Mutations in a nanobody modelled against the lipoate-protein ligase LplJ

Target, LplJ from Bacteroidales (possibly a single domain): MVSILNDSTDAYFNLAAEEYLLRSFGQDVFMLWQNEPSVVIGKHQNVWAEINPAFIQERDIKVVRRFSGGGAVYHDLGNLNFTFIESSRNADFDKYTSLMVDLLAEVGVPAEADSRRGLTVQGLKISGSAQCIHRGKCMYHATLLYKTNLQMLASALQGDLSDSSEWGVERRAAYVHSVRSPVTNITHYLPSALQLQDFKNIIISFLLKKKIVEGEYQFSPYDLQAINQLKEEKYATTQWNFQATAPK

Starting nanobody: QVQLVETGGGLVQAGGSLRLSCAASGRTFSRYDMAWFRQAPGTEREFVALISTGGRANYADSVKGRFVISRDNDKNMAYLQMNSLKSEDTAIYYCGAISPRYAPLAPFSKAYAYWGQGTQVTVSS

Modelled complex:
Amino acid sequence: MVSILNDSTDAYFNLAAEEYLLRSFGQDVFMLWQNEPSVVIGKHQNVWAEINPAFIQERDIKVVRRFSGGGAVYHDLGNLNFTFIESSRNADFDKYTSLMVDLLAEVGVPAEADSRRGLTVQGLKISGSAQCIHRGKCMYHATLLYKTNLQMLASALQGDLSDSSEWGVERRAAYVHSVRSPVTNITHYLPSALQLQDFKNIIISFLLKKKIVEGEYQFSPYDLQAINQLKEEKYATTQWNFQATAPK
Amino acid sequence: QVQLVETGGGLVQAGGSLRLSCAASGRTFSRYDMAWFRQAPGTEREFVALISTGGRANYADSVKGRFVISRDNDKNMAYLQMNSLKSEDTAIYYCGAISPRYAPLAPFSKAYAYWGQGTQVTVSS
Repeated sequence: MVSILNDSTDAYFNLAAEEYLLRSFGQDVFMLWQNEPSVVIGKHQNVWAEINPAFIQERDIKVVRRFSGGGAVYHDLGNLNFTFIESSRNADFDKYTSLMVDLLAEVGVPAEADSRRGLTVQGLKISGSAQCIHRGKCMYHATLLYKTNLQMLASALQGDLSDSSEWGVERRAAYVHSVRSPVTNITHYLPSALQLQDFKNIIISFLLKKKIVEGEYQFSPYDLQAINQLKEEKYATTQWNFQATAPK
Repeated sequence: QVQLVETGGGLVQAGGSLRLSCAASGRTFSRYDMAWFRQAPGTEREFVALISTGGRANYADSVKGRFVISRDNDKNMAYLQMNSLKSEDTAIYYCGAISPRYAPLAPFSKAYAYWGQGTQVTVSS
């Protein structure tokens, strides 16, 4: 598959890019990317159950709803995100998990898969993932907690999981809720200091050696125009991010 | 953090006027749009009015022409002047604060970062 080293840190653009690559790009692709401080919620989540509105607004944290399902995650520039898009016939989610375990072992981090499509080190979560299938294509994407601000993560995702009369039990059961896990950063387990850029280079070299990626693709002017249109019409809107999805 | 305290509620006859005040504590009052909501027994909170950081006002249709929202950033105050009051205006009135980034969500009470405790307004016939 081709690789895209996406330099954008705009969460609205980056989530629009994922949908564009899934629905319109036509090639198998790996994308490496990061966001400035943001909360990414799953397609079928009620945003108000997942975020702390006061904290989000005080810290100017973006909120964006992704195309895939699953739970809420926090991103900042200490997260490293990656996306695999390929034919659903070639997709194997255990393949992606095993690939990530092998990569982390290469840098000396003894990661293990957990039962929630995440990775842990000594029982502490360092990665979460989500996937979806759309018209014969599969998107698998994940975030790595490399040197994420864990206090920001905890505070931003402090949504109201308590009983609320305006929600009712049946309404709460209709939405996908995040499962909270204790988290840590990959940098705490590195045997030697490693800058995030060097870690990215190790990821790309690893994928090249495994013959998973075969070359770098840069977004064309056409790609950028289509992505920016999708951003402005959907991913940057309050309708999509806060009100767009019915309960699952 | 911002703390909001409403004052100026009370009993008033229909056709009368009342002025509500919202005192904000905190250094960042000028960074928020300020709004008033109201809640009658057995109902959800209803949007009444919003004033942006730049002083632009928006009103619910039910109060347009009768209510005036204003703000004084030097005093960290927001105000709701209520004229030509009707019995259906009887409610607990709440002051709320929301970031301008979320302005399209202004009618939605869940989007608000901060709330006061409310002040009762009762309009008698």

The site was largely helical and included target residues W48, A54, Q57, E58, T238 and F242, with D60 in a loop. The nanobody met it mainly through CDR3. Residues were numbered sequentially along each chain, not by an antibody scheme. Nothing was measured in a laboratory: every structure and outcome was a computational prediction. Each design was made from, and compared with, the best so far, called the parent sequence.

Design 1. Three CDR3 mutations, S to G at position 99, F to L at 108 and Y to F at 112, gave what was probably a much worse binder. In the parent, S99 had packed against target Q57 and made a backbone hydrogen bond to it, F108 had rested on W48, and Y112 had grazed P53 and Q57. The variant could not be placed reliably, and the loss could not be assigned to one mutation.

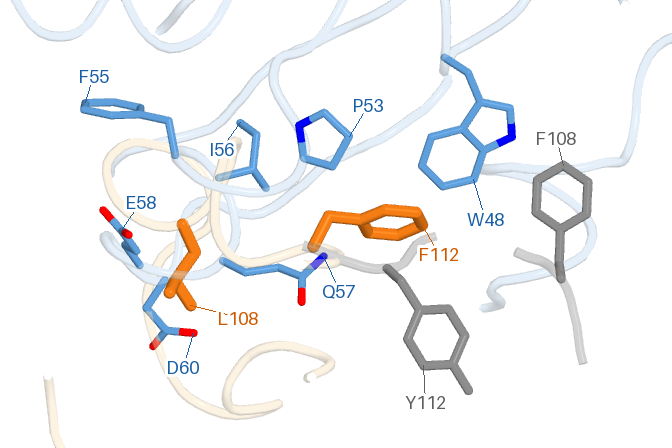
Y112F and F108L laid onto the parent's pose near target W48, P53 and Q57, with old side chains gray, new ones orange and target residues blue. The close-ups each come from a single predicted structure, whose polar contacts are dashed; the text goes by what most predictions agree on, which may be fewer bonds.

Design 2. I to Y at position 98, P to L at 104 and Y to H at 114, applied together to CDR3, yielded a far looser predicted binder. P104 had lain against target T238, while I98 had only brushed Q57, and Y114 had brushed A54 and E58. No dependable binding geometry emerged, and the three effects could not be separated.

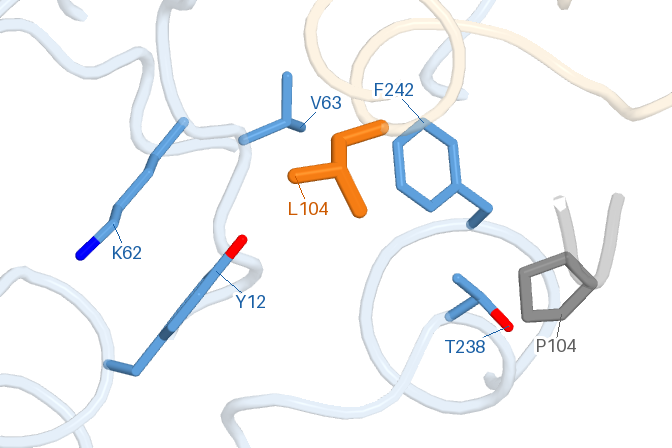
P104L laid onto the parent's pose, near target V63, T238 and F242.

Design 3. Against the parent sequence, L to D at position 105 ranked far lower for predicted binding. This CDR3 leucine had packed against target W48, T238 and F242. The new complex was too uncertain to read, but a charged carboxylate would probably be costly to bury between two aromatic rings.

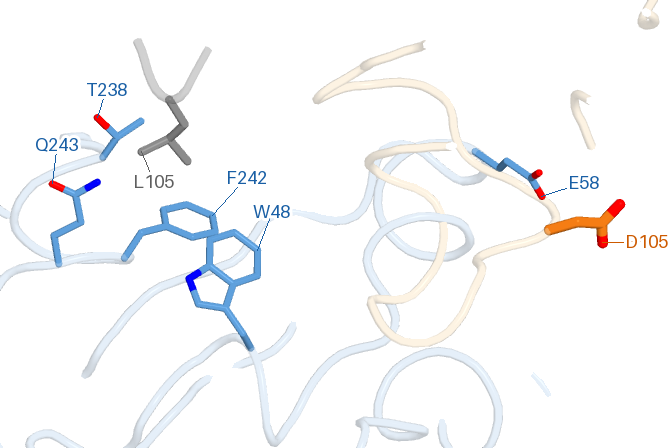
L105D laid onto the parent's pose, near target W48, T238 and F242.

Design 4. For L to T at position 105, predicted binding was lower. The placement was again uncertain. Threonine is uncharged, but it is shorter and more polar than leucine and presumably covered the W48 and F242 surface less well.

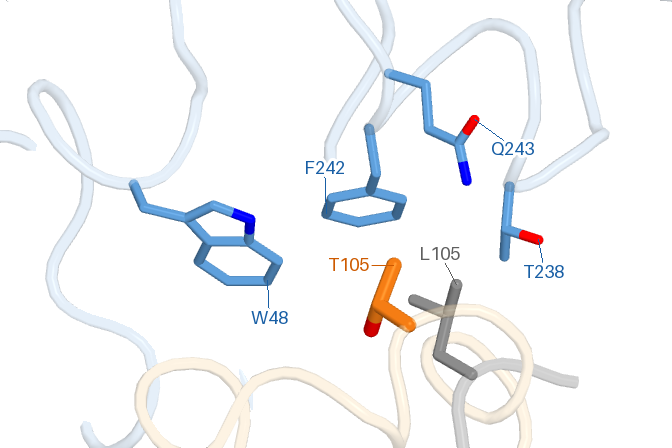
L105T with target W48, T238, F242 and Q243.

Design 5. A to G at position 111, in CDR3, probably made a much worse binder. A111 had packed against target W48 and hydrogen-bonded to Q57 through its backbone, and the variant had no trustworthy pose. Glycine removes the methyl group and frees the backbone, so it may have disturbed both contacts.

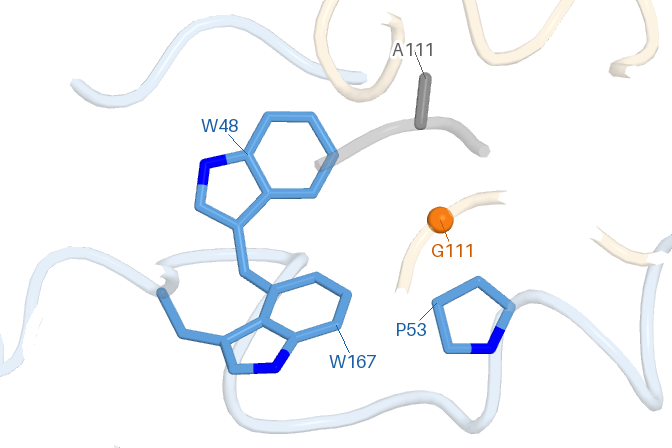
A111G with target W48, P53 and W167.

Design 6. P to H at position 104 yielded a binder predicted to be far looser. The proline had rested on target T238, whereas the histidine variant settled into no credible arrangement. Its bulkier ring may have fitted poorly there, although no contacts were available to confirm this.

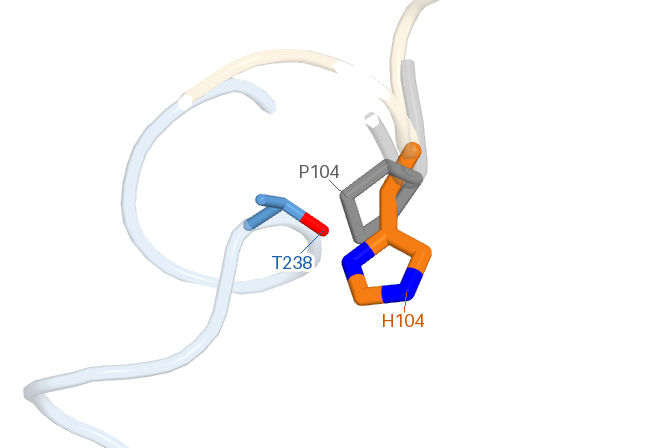
P104H beside target T238.

Design 7. Benchmarked against the parent sequence, Y to W at position 102 ranked higher for predicted binding. In CDR3, Y102 had packed against target Q57 and F242 and hydrogen-bonded to the backbone of I61. W102 gave up that bond, kept both packing contacts and also reached W48, P53 and I56. The broader nonpolar surface of the indole apparently outweighed the lost bond. This design became the parent sequence.

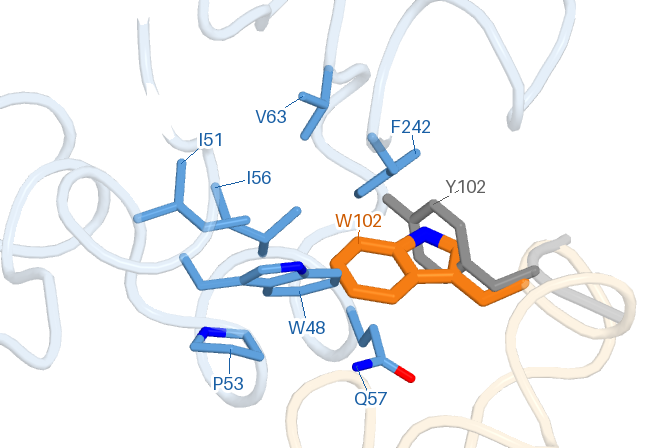
Y102W among target W48, P53, I56, Q57 and F242.

Design 8. For P to E at position 104, F to N at 108 and K to L at 110, all in CDR3, computed binding was lower. E104 kept the packing on target T238 and added a hydrogen bond to it. F108 had no persistent contact in this parent, and N108 only skimmed W48. K110 had lain against W48 and W167, and L110 touched both as well as E166. More contacts thus did not improve the prediction. Losing a positive charge near acidic E166 was a possible cause, but that mutation was not tested alone.

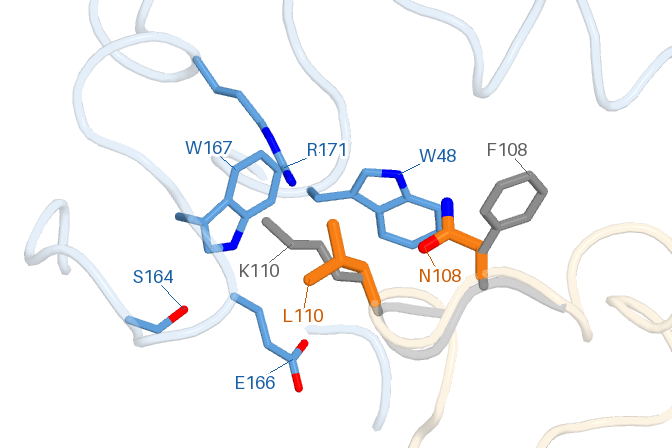
K110L and F108N near target W48, E166 and W167.

Design 9. I to V at position 98, S to R at 99 and K to Q at 110, all in CDR3, gave a probably worse binder. V98, like the isoleucine, made only slight contact with target Q57. R99 kept the serine's contacts and added a hydrogen bond to the Q57 backbone, while Q110 held W48 but lost W167. Elsewhere, binder R27 gained a salt bridge with target E58, and binder A113 lost its packing on Q57. The new polar contacts evidently did not offset the combined costs.

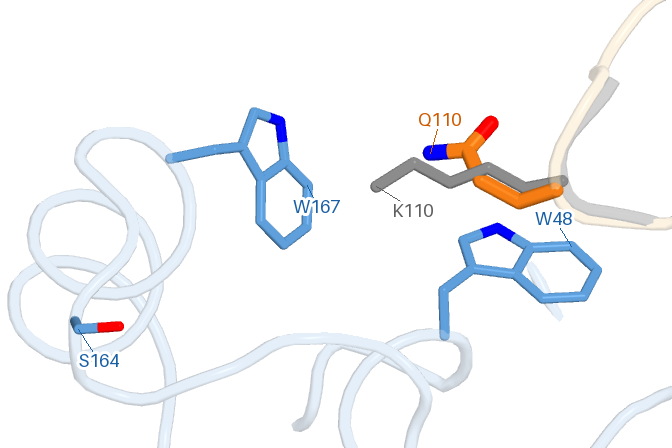
K110Q near target W48, S164 and W167.

Design 10. S to Q at position 99, L to T at 105 and Y to K at 114 yielded a much looser binder in the prediction. In the parent, S99 had engaged target Q57, L105 had met W48, T238 and F242, and Y114 had packed against and hydrogen-bonded to E58. The variant's position was unresolved. Threonine at 105 had been unfavorable alone in an earlier parent and probably contributed.

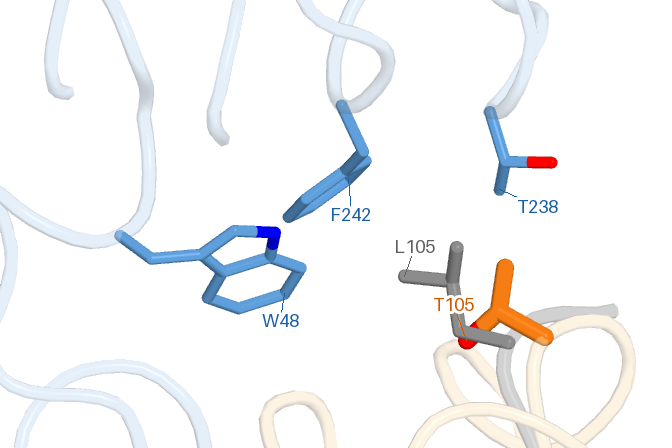
L105T laid onto the parent's pose, near target W48, T238 and F242.

Design 11. Compared with the parent sequence, L to I at position 105 ranked far lower for modelled binding. I105 still packed against target W48 and F242 but exchanged T238 for A244, and binder K110 lost contact with W167. Isoleucine matches leucine in size and is similarly nonpolar, but it branches closer to the backbone. With the aspartate and threonine results, this suggested that the position needed leucine's shape as well as its hydrophobicity.

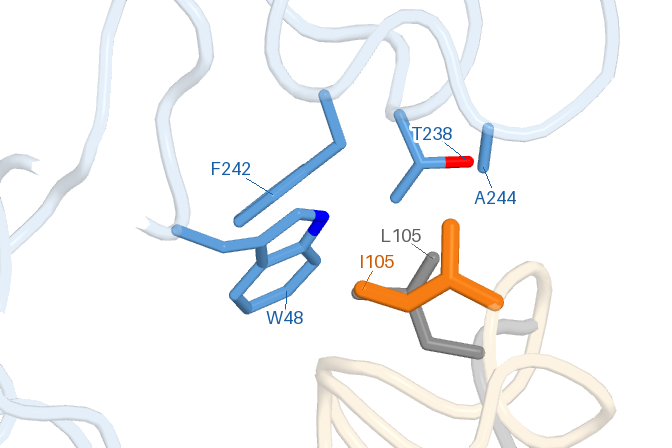
L105I with target W48, T238, F242 and A244.

Design 12. For N to D at position 58, P to E at 104 and F to N at 108, predicted binding was higher. Binder position 58, in CDR2, made no lasting target contact as either residue. As in design 8, E104 packed against target T238 and added a hydrogen bond, and N108 lightly touched W48. Here, however, K110 was retained, and it formed a salt bridge with target E166. The contrast was consistent with a role for the lysine, but the two designs also differed at position 58, so no single mutation could be credited. All three were carried into the new parent sequence.

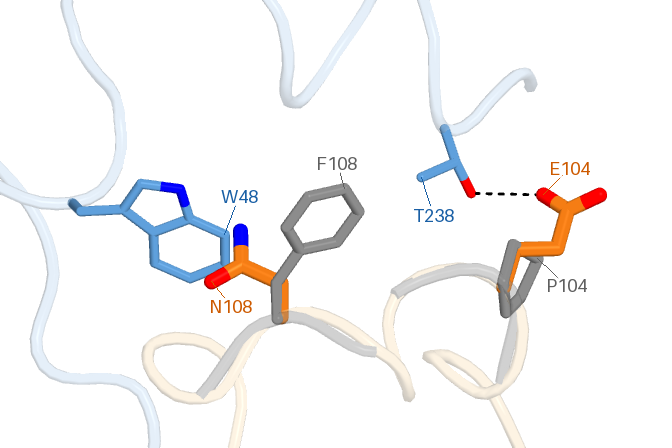
F108N and P104E with target W48 and T238.

Design 13. Y to G at position 32, in CDR1, probably produced a much worse binder. Y32 had only grazed target E58. G32 made no stable contact, and binder Y114 lost its packing on E58. So large an effect from so light a contact suggested that the tyrosine helped support the neighboring CDR3 loop.

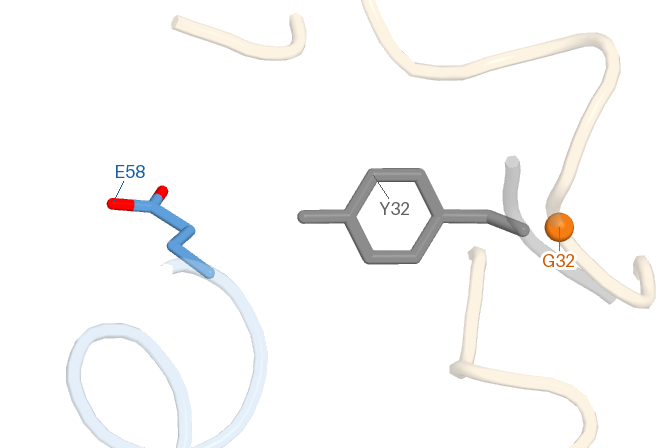
Y32G near target E58.

Design 14. A to N at position 113, applied to CDR3, yielded a far looser predicted binder. A113 had packed against target A54, and N113 touched both A54 and P53. The larger, polar amide gained no hydrogen bond and may have crowded this nonpolar helical surface.

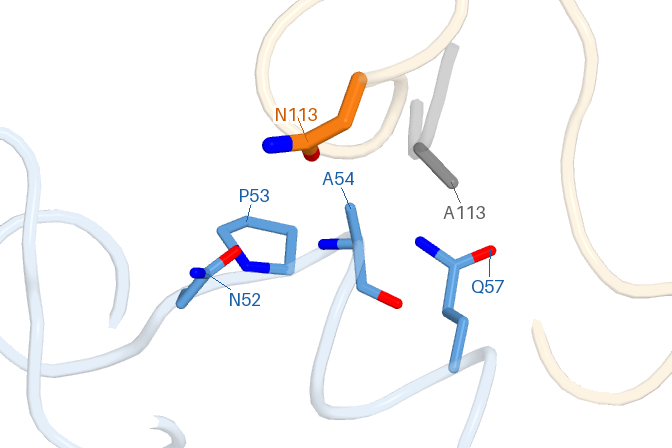
A113N near target P53, A54 and Q57.

Design 15. Measured against the parent sequence in the model, S to Y at position 99 ranked lower for predicted binding. Y99 kept both the backbone hydrogen bond and the packing with target Q57, and binder Y32 gained a hydrogen bond to E58. These contacts did not explain the decline.

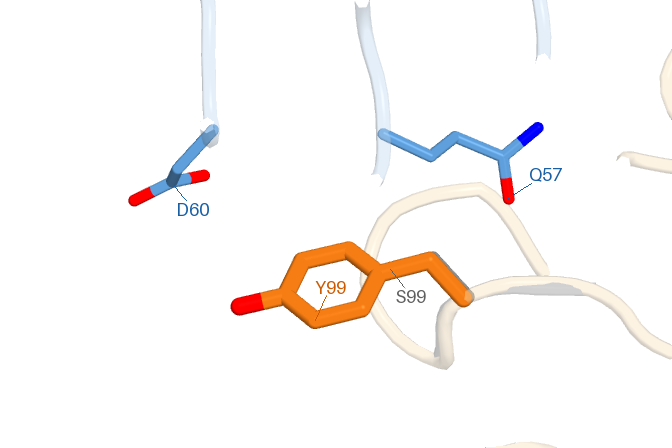
S99Y near target Q57 and D60, with the parent laid onto the new pose.

The best sequence was design 12, which carried N58D, Y102W, P104E and F108N. Its predicted binding was far better than that of the starting nanobody, and its interface was modelled with moderate confidence.

Final nanobody: QVQLVETGGGLVQAGGSLRLSCAASGRTFSRYDMAWFRQAPGTEREFVALISTGGRADYADSVKGRFVISRDNDKNMAYLQMNSLKSEDTAIYYCGAISPRWAELAPNSKAYAYWGQGTQVTVSS

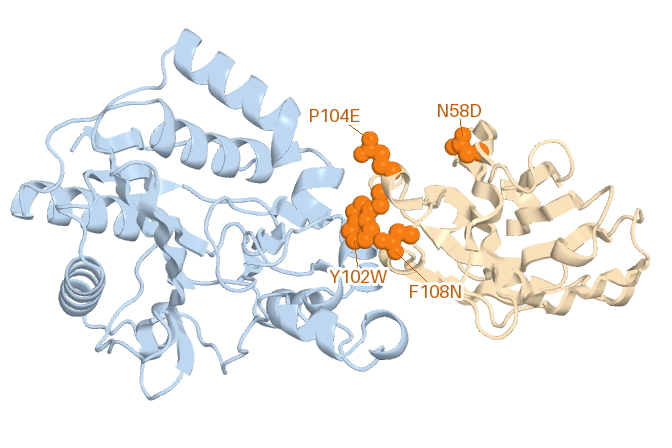
The final complex, with the target pale blue, the binder pale orange and side chains that differ from the start as orange spheres.

Overall, the predictions favored a CDR3 that covered the target's nonpolar surface around W48 and F242, with a broad tryptophan at binder position 102 and leucine at 105. They favored alanines at 111 and 113, against target W48 and A54, and serine at 99, with the backbones of 99 and 111 bonded to target Q57. Polar contacts completed the best model: binder R101 with target D60, E104 with T238, K110 with E166, and Y114 with E58, though their separate contributions were not established. The predictions argued against aspartate, threonine or isoleucine at 105, glycine at 32 or 111, histidine at 104, asparagine at 113 and tyrosine at 99. They also disfavored both combinations that replaced K110, and added contacts alone were no guarantee of better predicted binding.